Engineer: The target is an SHSP domain-containing protein from Candidatus Methanomassiliicoccus intestinalis: MMNEYEVDTVQEREQYKIQIKLPGVDAGDIALEATDAGFCISIGDNSQCFILSHSVDVDNSRAAFDGETLYLEMPIKFPIHGKRLNISSGCLDMGEGKHSCV

The starting nanobody, numbered sequentially along its chain, is: QVQLVESGGGLVQAGDSLRVSCAGSGFTDIIPYAGWFRQAPGKEREFVASINFVGRPFYADSVRGRFTISRDNAESMMYLQMNSLKPEDTAVYYCAANVETGGSYNDPDDYAYWGQGTQVTVSS

Modelled complex:
Amino acid sequence: MMNEYEVDTVQEREQYKIQIKLPGVDAGDIALEATDAGFCISIGDNSQCFILSHSVDVDNSRAAFDGETLYLEMPIKFPIHGKRLNISSGCLDMGEGKHSCV
Amino acid sequence: QVQLVESGGGLVQAGDSLRVSCAGSGFTDIIPYAGWFRQAPGKEREFVASINFVGRPFYADSVRGRFTISRDNAESMMYLQMNSLKPEDTAVYYCAANVETGGSYNDPDDYAYWGQGTQVTVSS
Repeated sequence: MMNEYEVDTVQEREQYKIQIKLPGVDAGDIALEATDAGFCISIGDNSQCFILSHSVDVDNSRAAFDGETLYLEMPIKFPIHGKRLNISSGCLDMGEGKHSCV
Repeated sequence: QVQLVESGGGLVQAGDSLRVSCAGSGFTDIIPYAGWFRQAPGKEREFVASINFVGRPFYADSVRGRFTISRDNAESMMYLQMNSLKPEDTAVYYCAANVETGGSYNDPDDYAYWGQGTQVTVSS
């Protein structure tokens, strides 16, 4: 409660977009540290850590502070790109040599 | 099942050093904070040190500069190096894990998992 920041995380297809409300905080007082598993933010005696469900590319992550809101953009290391698979009529031989075909 | 097991406690003299260890098992994923608390007879359990998942340590004022927390994630081990020990450091030392995202690094009520403790006694 007293140590909780207002954090809004939006997962897009290829990145997380994160907003952290920090009114009245100087940029030089913000310690933002991350691994591919998530991030921690520390300001004075307050510290919070957030674990993300998808691994992130820390080296290509960006952070910017406008004096009120800290914005993070953290690319997802292995983004999911769906494809429609083609379904052929026929058989797949999966190494056991016995399959029914339709 | 999560288990934490401390070791390395003992009897030492003031000014000595001692290293206590915490072996963890059964955790499925990243632990936001792992840390050490201590409890002397007749006192409440108090924060000693913690380390978050990015490797930043935090210390109680009473031990800052004397104690060093470290972690070996590959071996699921956490260590507390205690230098320049004082009789006031006498306590049972507990390792603990806080798995709550957004939890406090120093509030024992936020730590869900605890070891059974190891006794450290510092004689004058």

Analyst: All structures and binding changes here are computational predictions, not experimental observations.

Engineer: The starting nanobody is the baseline. How does it take Pro32Ile/Val54His/Arg56Asn, in CDR1 and CDR2?

Analyst: That trial is inferior by the score, and the variant has no reliable pose. In the baseline, binder Val54 rests against target Glu33, Ala34, Thr35 and Cys40, while Arg56 forms a salt bridge with Glu33. Neutral asparagine cannot supply that charge, though any of the mutations could be responsible.

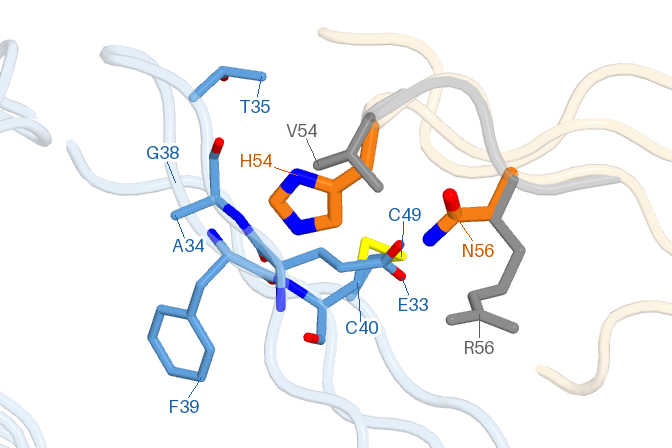
Val54His/Arg56Asn laid onto the earlier pose near target Glu33, Thr35 and Cys40, with old side chains gray, new ones orange and target residues blue. These views use one predicted model apiece and draw its polar contacts as dashes; a bond that most other predictions lack is treated as absent in the text.

Engineer: What about Ser104Thr/Tyr105Asn, in CDR3?

Analyst: By the score it is superior, and it becomes the baseline. Binder Ser104 had no steady contact, whereas threonine reaches target Glu4 and Gln48. Tyr105 only leaned on target Asp45; asparagine hydrogen-bonds to the backbone of Asp45 and Ser47 and lies against Asn46. Binder Asn106 also gains a bond to Asn46, and framework Arg64 a salt bridge to Asp45. These polar links probably outweigh binder Thr101's lost bond to target Cys49 and Asp61's new proximity to the like-charged Asp45.

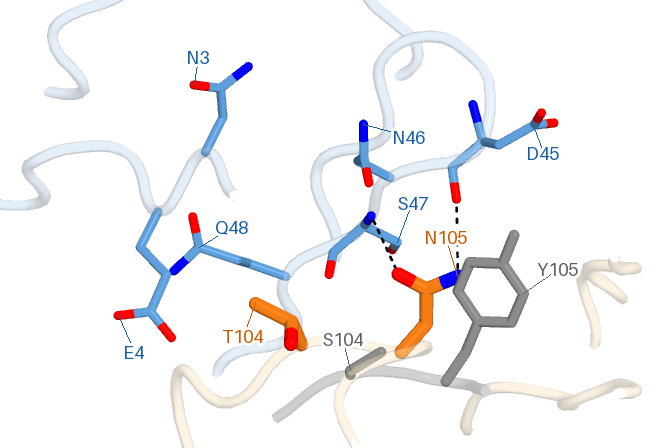
Ser104Thr/Tyr105Asn beside target Glu4, Asp45, Asn46, Ser47 and Gln48.

Engineer: And Phe58Tyr/Asn105His, spanning CDR2 and CDR3?

Analyst: The pair is inferior by the score. Binder Tyr58 adds hydrogen bonds to target Ser42 and Ser47, but His105 keeps only the bond to Asp45's backbone. Nearby binder residues also lose hold of target Met2, Glu4 and Asn46, suggesting that the ring fits this stretch less well than asparagine.

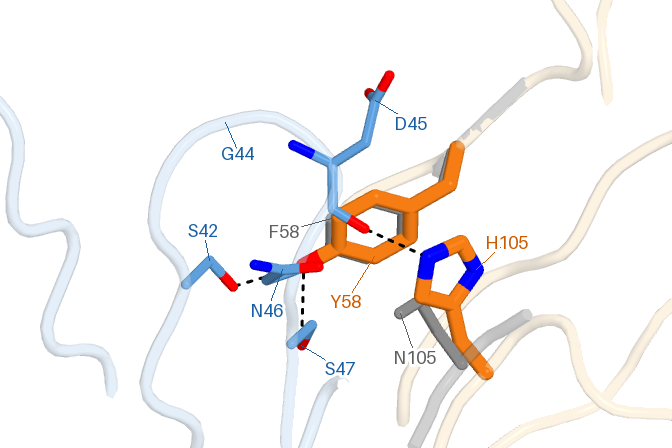
Phe58Tyr/Asn105His beside target Ser42, Asp45, Asn46 and Ser47.

Engineer: Suppose Phe58Tyr comes with a different CDR3 mutation, as Phe58Tyr/Gly103Arg?

Analyst: It scores as inferior too. Binder Tyr58 bonds to both target serines while preserving phenylalanine's packing, and Arg103 only grazes the target, with no salt bridge to Glu4. Binder Asn105 and Asp107 slip off target Asn46 and Met2, so the extra bonds may not offset a disturbed CDR3.

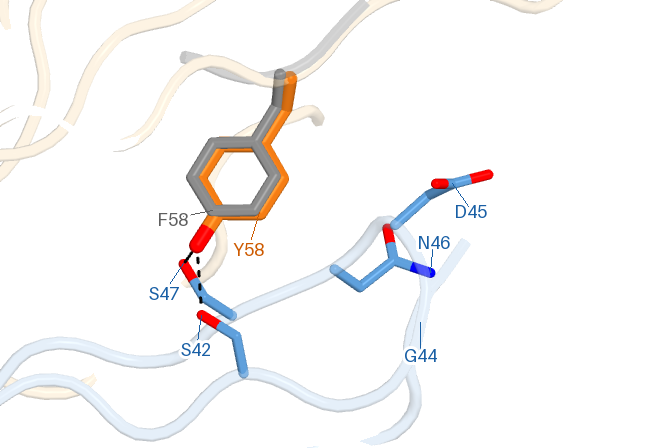
Phe58Tyr beside target Ser42, Asp45 and Ser47.

Engineer: How does Phe53Gln/Asn105Leu fare, in CDR2 and CDR3?

Analyst: It is far inferior by the score, with no dependable pose. Binder Phe53 normally covers target Thr35, Gly38, Phe39, Cys40, Cys49 and Ile51, a largely nonpolar patch that glutamine would probably suit poorly. Leucine at 105 also lacks a side chain able to hydrogen-bond, so both are suspects.

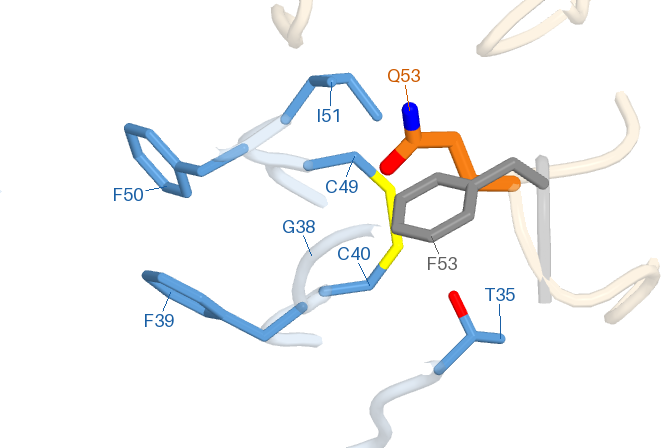
Phe53Gln laid onto the earlier pose, near target Phe39, Cys40, Cys49 and Ile51.

Engineer: What does Asn52Met/Phe58Tyr do within CDR2?

Analyst: The score puts it as inferior. Binder Met52 meets the same target residues as asparagine, Cys40 and Cys49, but Tyr58 now only brushes Ser42 and Gly44. Binder Pro32 leaves target Ile51 and Arg64 loses its salt bridge, perhaps because the longer methionine shifts the fit.

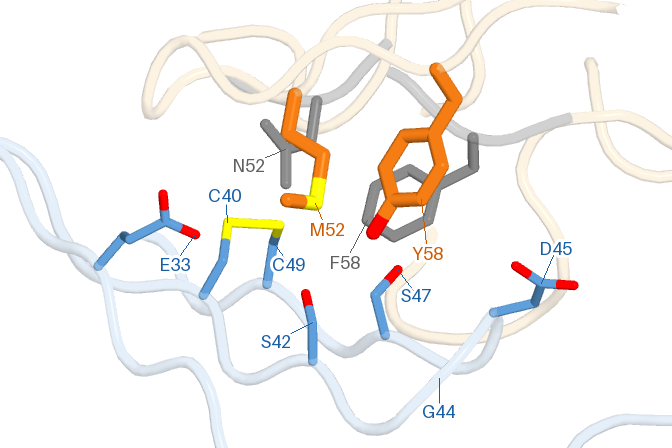
Asn52Met/Phe58Tyr near target Cys40, Ser42, Gly44 and Cys49.

Engineer: And Tyr33Asn/Phe58Asp, in CDR1 and CDR2?

Analyst: That variant is inferior by the score. Binder Tyr33 lay against target Ser47 and Cys49 and hydrogen-bonded to Ser47, while Phe58 covered Ser42, Asp45 and Ser47. Both shorter replacements hardly reach the target. Binder Arg56 picks up Ser42, but Asn105 loosens, so the rings seem to provide useful bulk.

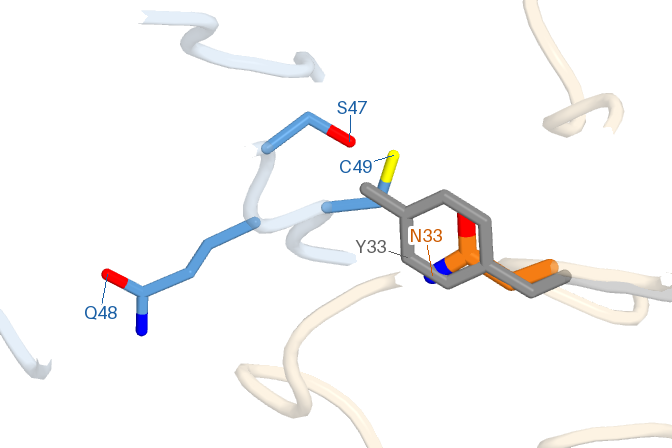
Tyr33Asn beside target Ser47, Gln48 and Cys49.

Engineer: What happens with threonine in both CDR2 and CDR3, Phe53Thr/Asn105Thr?

Analyst: By the score it is far inferior, and its pose is uncertain. Threonine is probably too small to replace binder Phe53 across the patch around target Cys40 and Ile51. It may also miss Asn105's bonding geometry, and this trial cannot separate those effects.

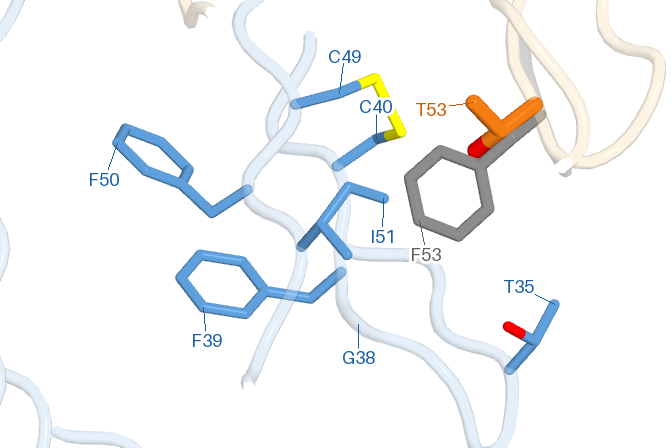
Phe53Thr laid onto the earlier pose, near target Thr35, Cys40, Cys49 and Ile51.

Engineer: How about Val54Ala/Asn105Tyr, which restores the original CDR3 tyrosine?

Analyst: It comes out far inferior by the score, with no trustworthy placement. Alanine would offer less surface than binder Val54 to target Ala34, Thr35 and Cys40, and tyrosine removes the compact amide beside Asp45 and Ser47. Weakening both sites together is a plausible explanation.

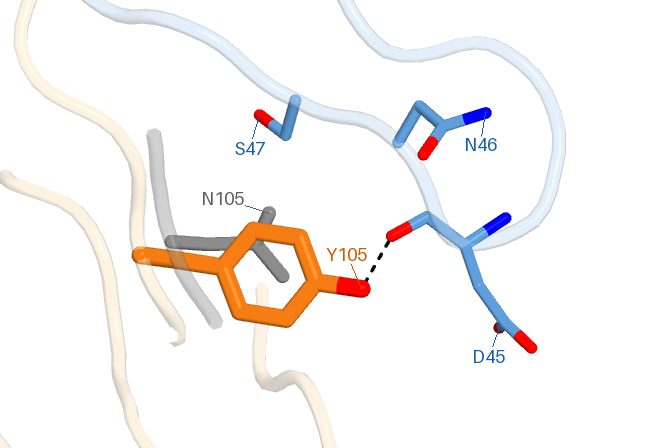
Asn105Tyr near target Asp45, Asn46 and Ser47.

Engineer: What of Phe53Tyr/Gly102Glu/Thr104Leu, across CDR2 and CDR3?

Analyst: This trial is far inferior by the score, and no pose is convincing. Binder Gly102 normally bonds through its backbone to target Gln48 and Cys49, where glutamate could crowd the fit or repel Glu4. Tyrosine adds a hydroxyl at the nonpolar patch, and leucine changes the residue against Glu4 and Gln48. None can be singled out.

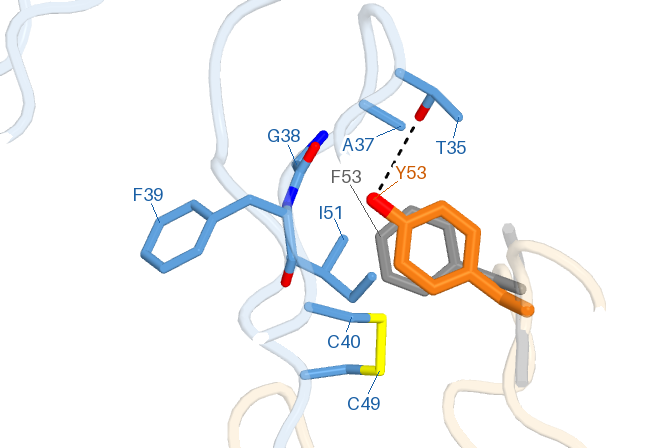
Phe53Tyr near target Thr35, Phe39, Cys40, Cys49 and Ile51.

Engineer: And Phe58Gln/Asn105Tyr, at the positions flanking target Ser47?

Analyst: The result is inferior by the score. Binder Gln58 merely skims Ser47, giving up the ring's broader packing. Tyr105 bonds to target Asp45's backbone but no longer to Ser47's, and binder Asn106 loses its bond to target Asn46. The thinner network likely contributes.

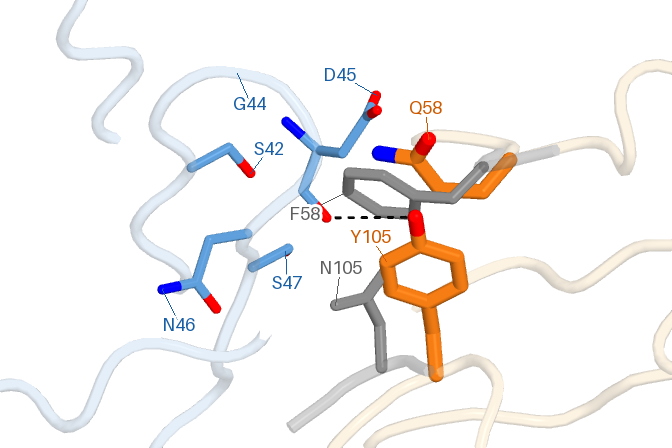
Phe58Gln/Asn105Tyr beside target Ser42, Asp45, Asn46 and Ser47.

Engineer: Does Phe58Ile/Gly102Arg, in CDR2 and CDR3, change the picture?

Analyst: It ranks as inferior by the score. Binder Arg102 gains a salt bridge to target Glu4 but loses glycine's backbone bonds to Gln48 and Cys49. Binder Thr101 also loses its bond to target Ile51, and Ile58 retains only Asp45. The charge pair apparently cannot compensate.

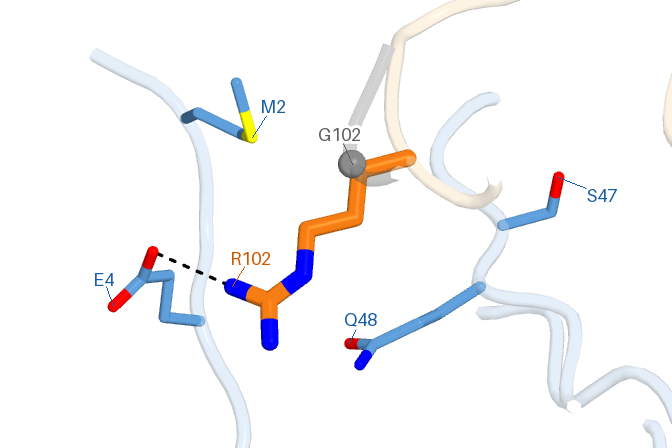
Gly102Arg near target Met2, Glu4 and Gln48, with the old binder laid onto the new pose.

Engineer: What about Tyr33Phe/Val54Ile, in CDR1 and CDR2?

Analyst: The score rates it far superior, so it becomes the baseline. Binder Phe33 gives up tyrosine's hydrogen bonds to target Ser47 but lies against Ser47, Gln48 and Cys49. Ile54 meets the same target residues as valine with a slightly larger side chain. Snugger nonpolar packing is a reasonable inference, although the contacts change little for such a gain and neither mutation is isolated.

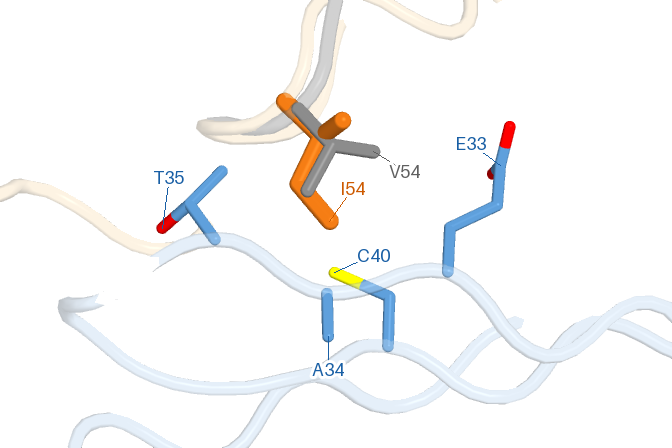
Val54Ile against target Glu33, Ala34, Thr35 and Cys40.

Engineer: From there, how does Pro32Tyr/Thr104Ser do, in CDR1 and CDR3?

Analyst: It is far inferior by the score and lacks a credible pose. Binder Pro32 sat against target Ile51, and its rigid ring may help shape CDR1. Serine also drops a methyl group from the residue touching target Glu4 and Gln48. Either could matter.

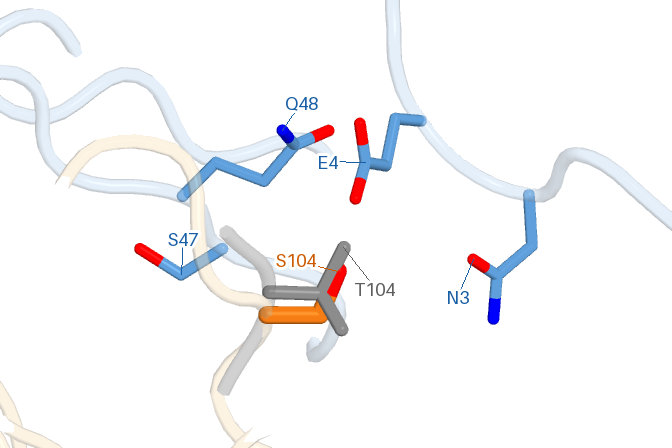
Thr104Ser near target Glu4, Ser47 and Gln48.

Engineer: And Thr101Ser/Gly103Leu/Asn105Tyr, all in CDR3?

Analyst: Together they are far inferior by the score. Binder Ser101 keeps the bond to target Ile51's backbone and adds contact with Phe50, while Leu103 scarcely meets the target. Tyr105 reaches target Met2 but loses the Ser47 bonds, and binder Thr104 comes off Glu4 and Gln48. Disruption around 105 seems the likeliest cause.

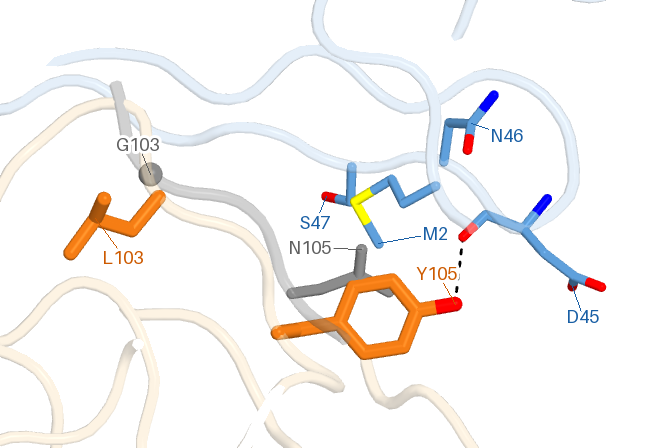
Gly103Leu/Asn105Tyr near target Met2, Asp45, Asn46 and Ser47.

Engineer: What does Thr101Val/Gly102Asp do in that loop?

Analyst: By the score, it is inferior. Binder Val101 still bonds to target Ile51, backbone to backbone. Asp102 touches target Phe50 and keeps the Gln48 bond, but loses glycine's pairing with Cys49 and puts a negative charge near Glu4. Both of those changes probably count against it.

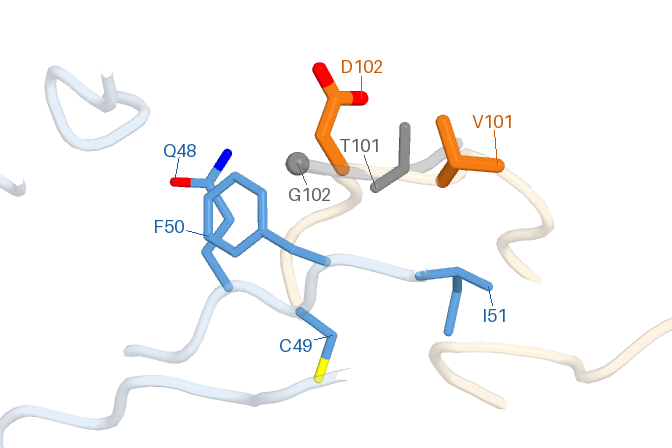
Thr101Val/Gly102Asp beside target Gln48, Cys49, Phe50 and Ile51.

Engineer: How does Ala34Met/Thr101Asn/Gly103Leu fare, in CDR1 and CDR3?

Analyst: It is superior by the score and becomes the baseline. Binder Asn101 preserves the bond to target Ile51's backbone and adds packing against Phe50 and Ile51. Binder Phe58 gains contact with target Asp45, while Thr104 loses Gln48. Binder Met34, like alanine, has no steady contact, and Leu103 remains peripheral, so the contacts do not explain any contribution from them.

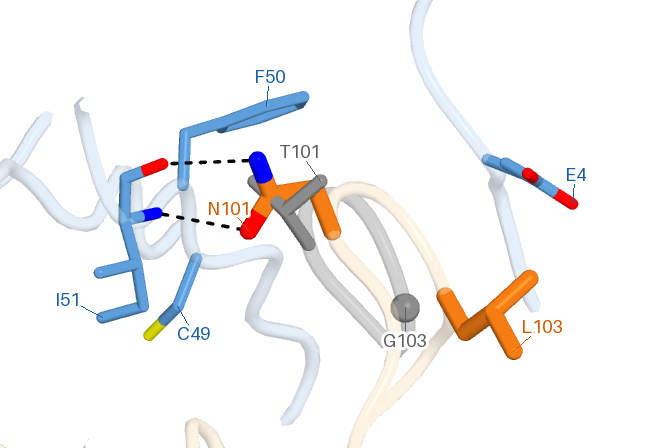
Thr101Asn/Gly103Leu near target Glu4, Cys49, Phe50 and Ile51.

Engineer: Which design is best overall, and what does this target want?

Analyst: The best carries Tyr33Phe/Ala34Met/Val54Ile/Thr101Asn/Gly103Leu/Ser104Thr/Tyr105Asn. It is far superior to the start by the score, with a confidently predicted interface: QVQLVESGGGLVQAGDSLRVSCAGSGFTDIIPFMGWFRQAPGKEREFVASINFIGRPFYADSVRGRFTISRDNAESMMYLQMNSLKPEDTAVYYCAANVENGLTNNDPDDYAYWGQGTQVTVSS

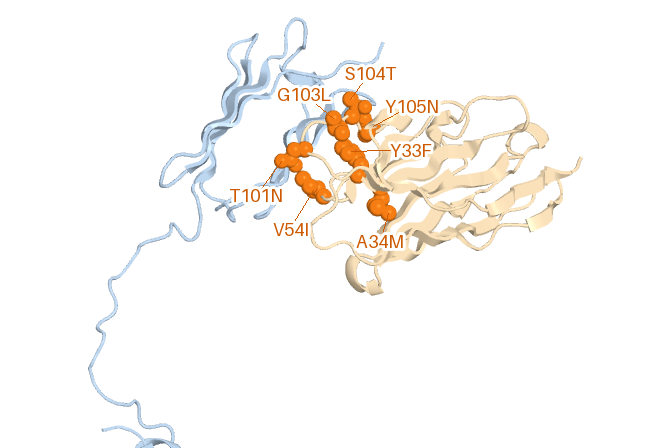
The final complex, with the target pale blue, the binder pale orange and side chains that differ from the start as orange spheres.

Analyst: Every trial combined mutations, so individual preferences are inferences. The predictions favor nonpolar cover for the target's strands: binder Phe53 over the patch around Cys40, Cys49 and Ile51, Ile54 against Glu33 through Thr35, and Pro32 on Ile51. They favor phenylalanine at binder 33 and 58, flanking target Ser47, and retain positive Arg56 and Arg64 opposite target Glu33 and Asp45.

In CDR3, they favor bonds to the target's backbone: Asn101 with Ile51, a side-chain-free Gly102 with Cys49, and a compact, polar Asn105 with Asp45 and Ser47, alongside Thr104 against Glu4.

They argue against small or polar replacements for the binder's rings at 33, 53 and 58, charged side chains at 102, and bulky residues at 105. An added hydrogen bond or salt bridge is not expected to strengthen binding when it comes at the cost of the surrounding contacts.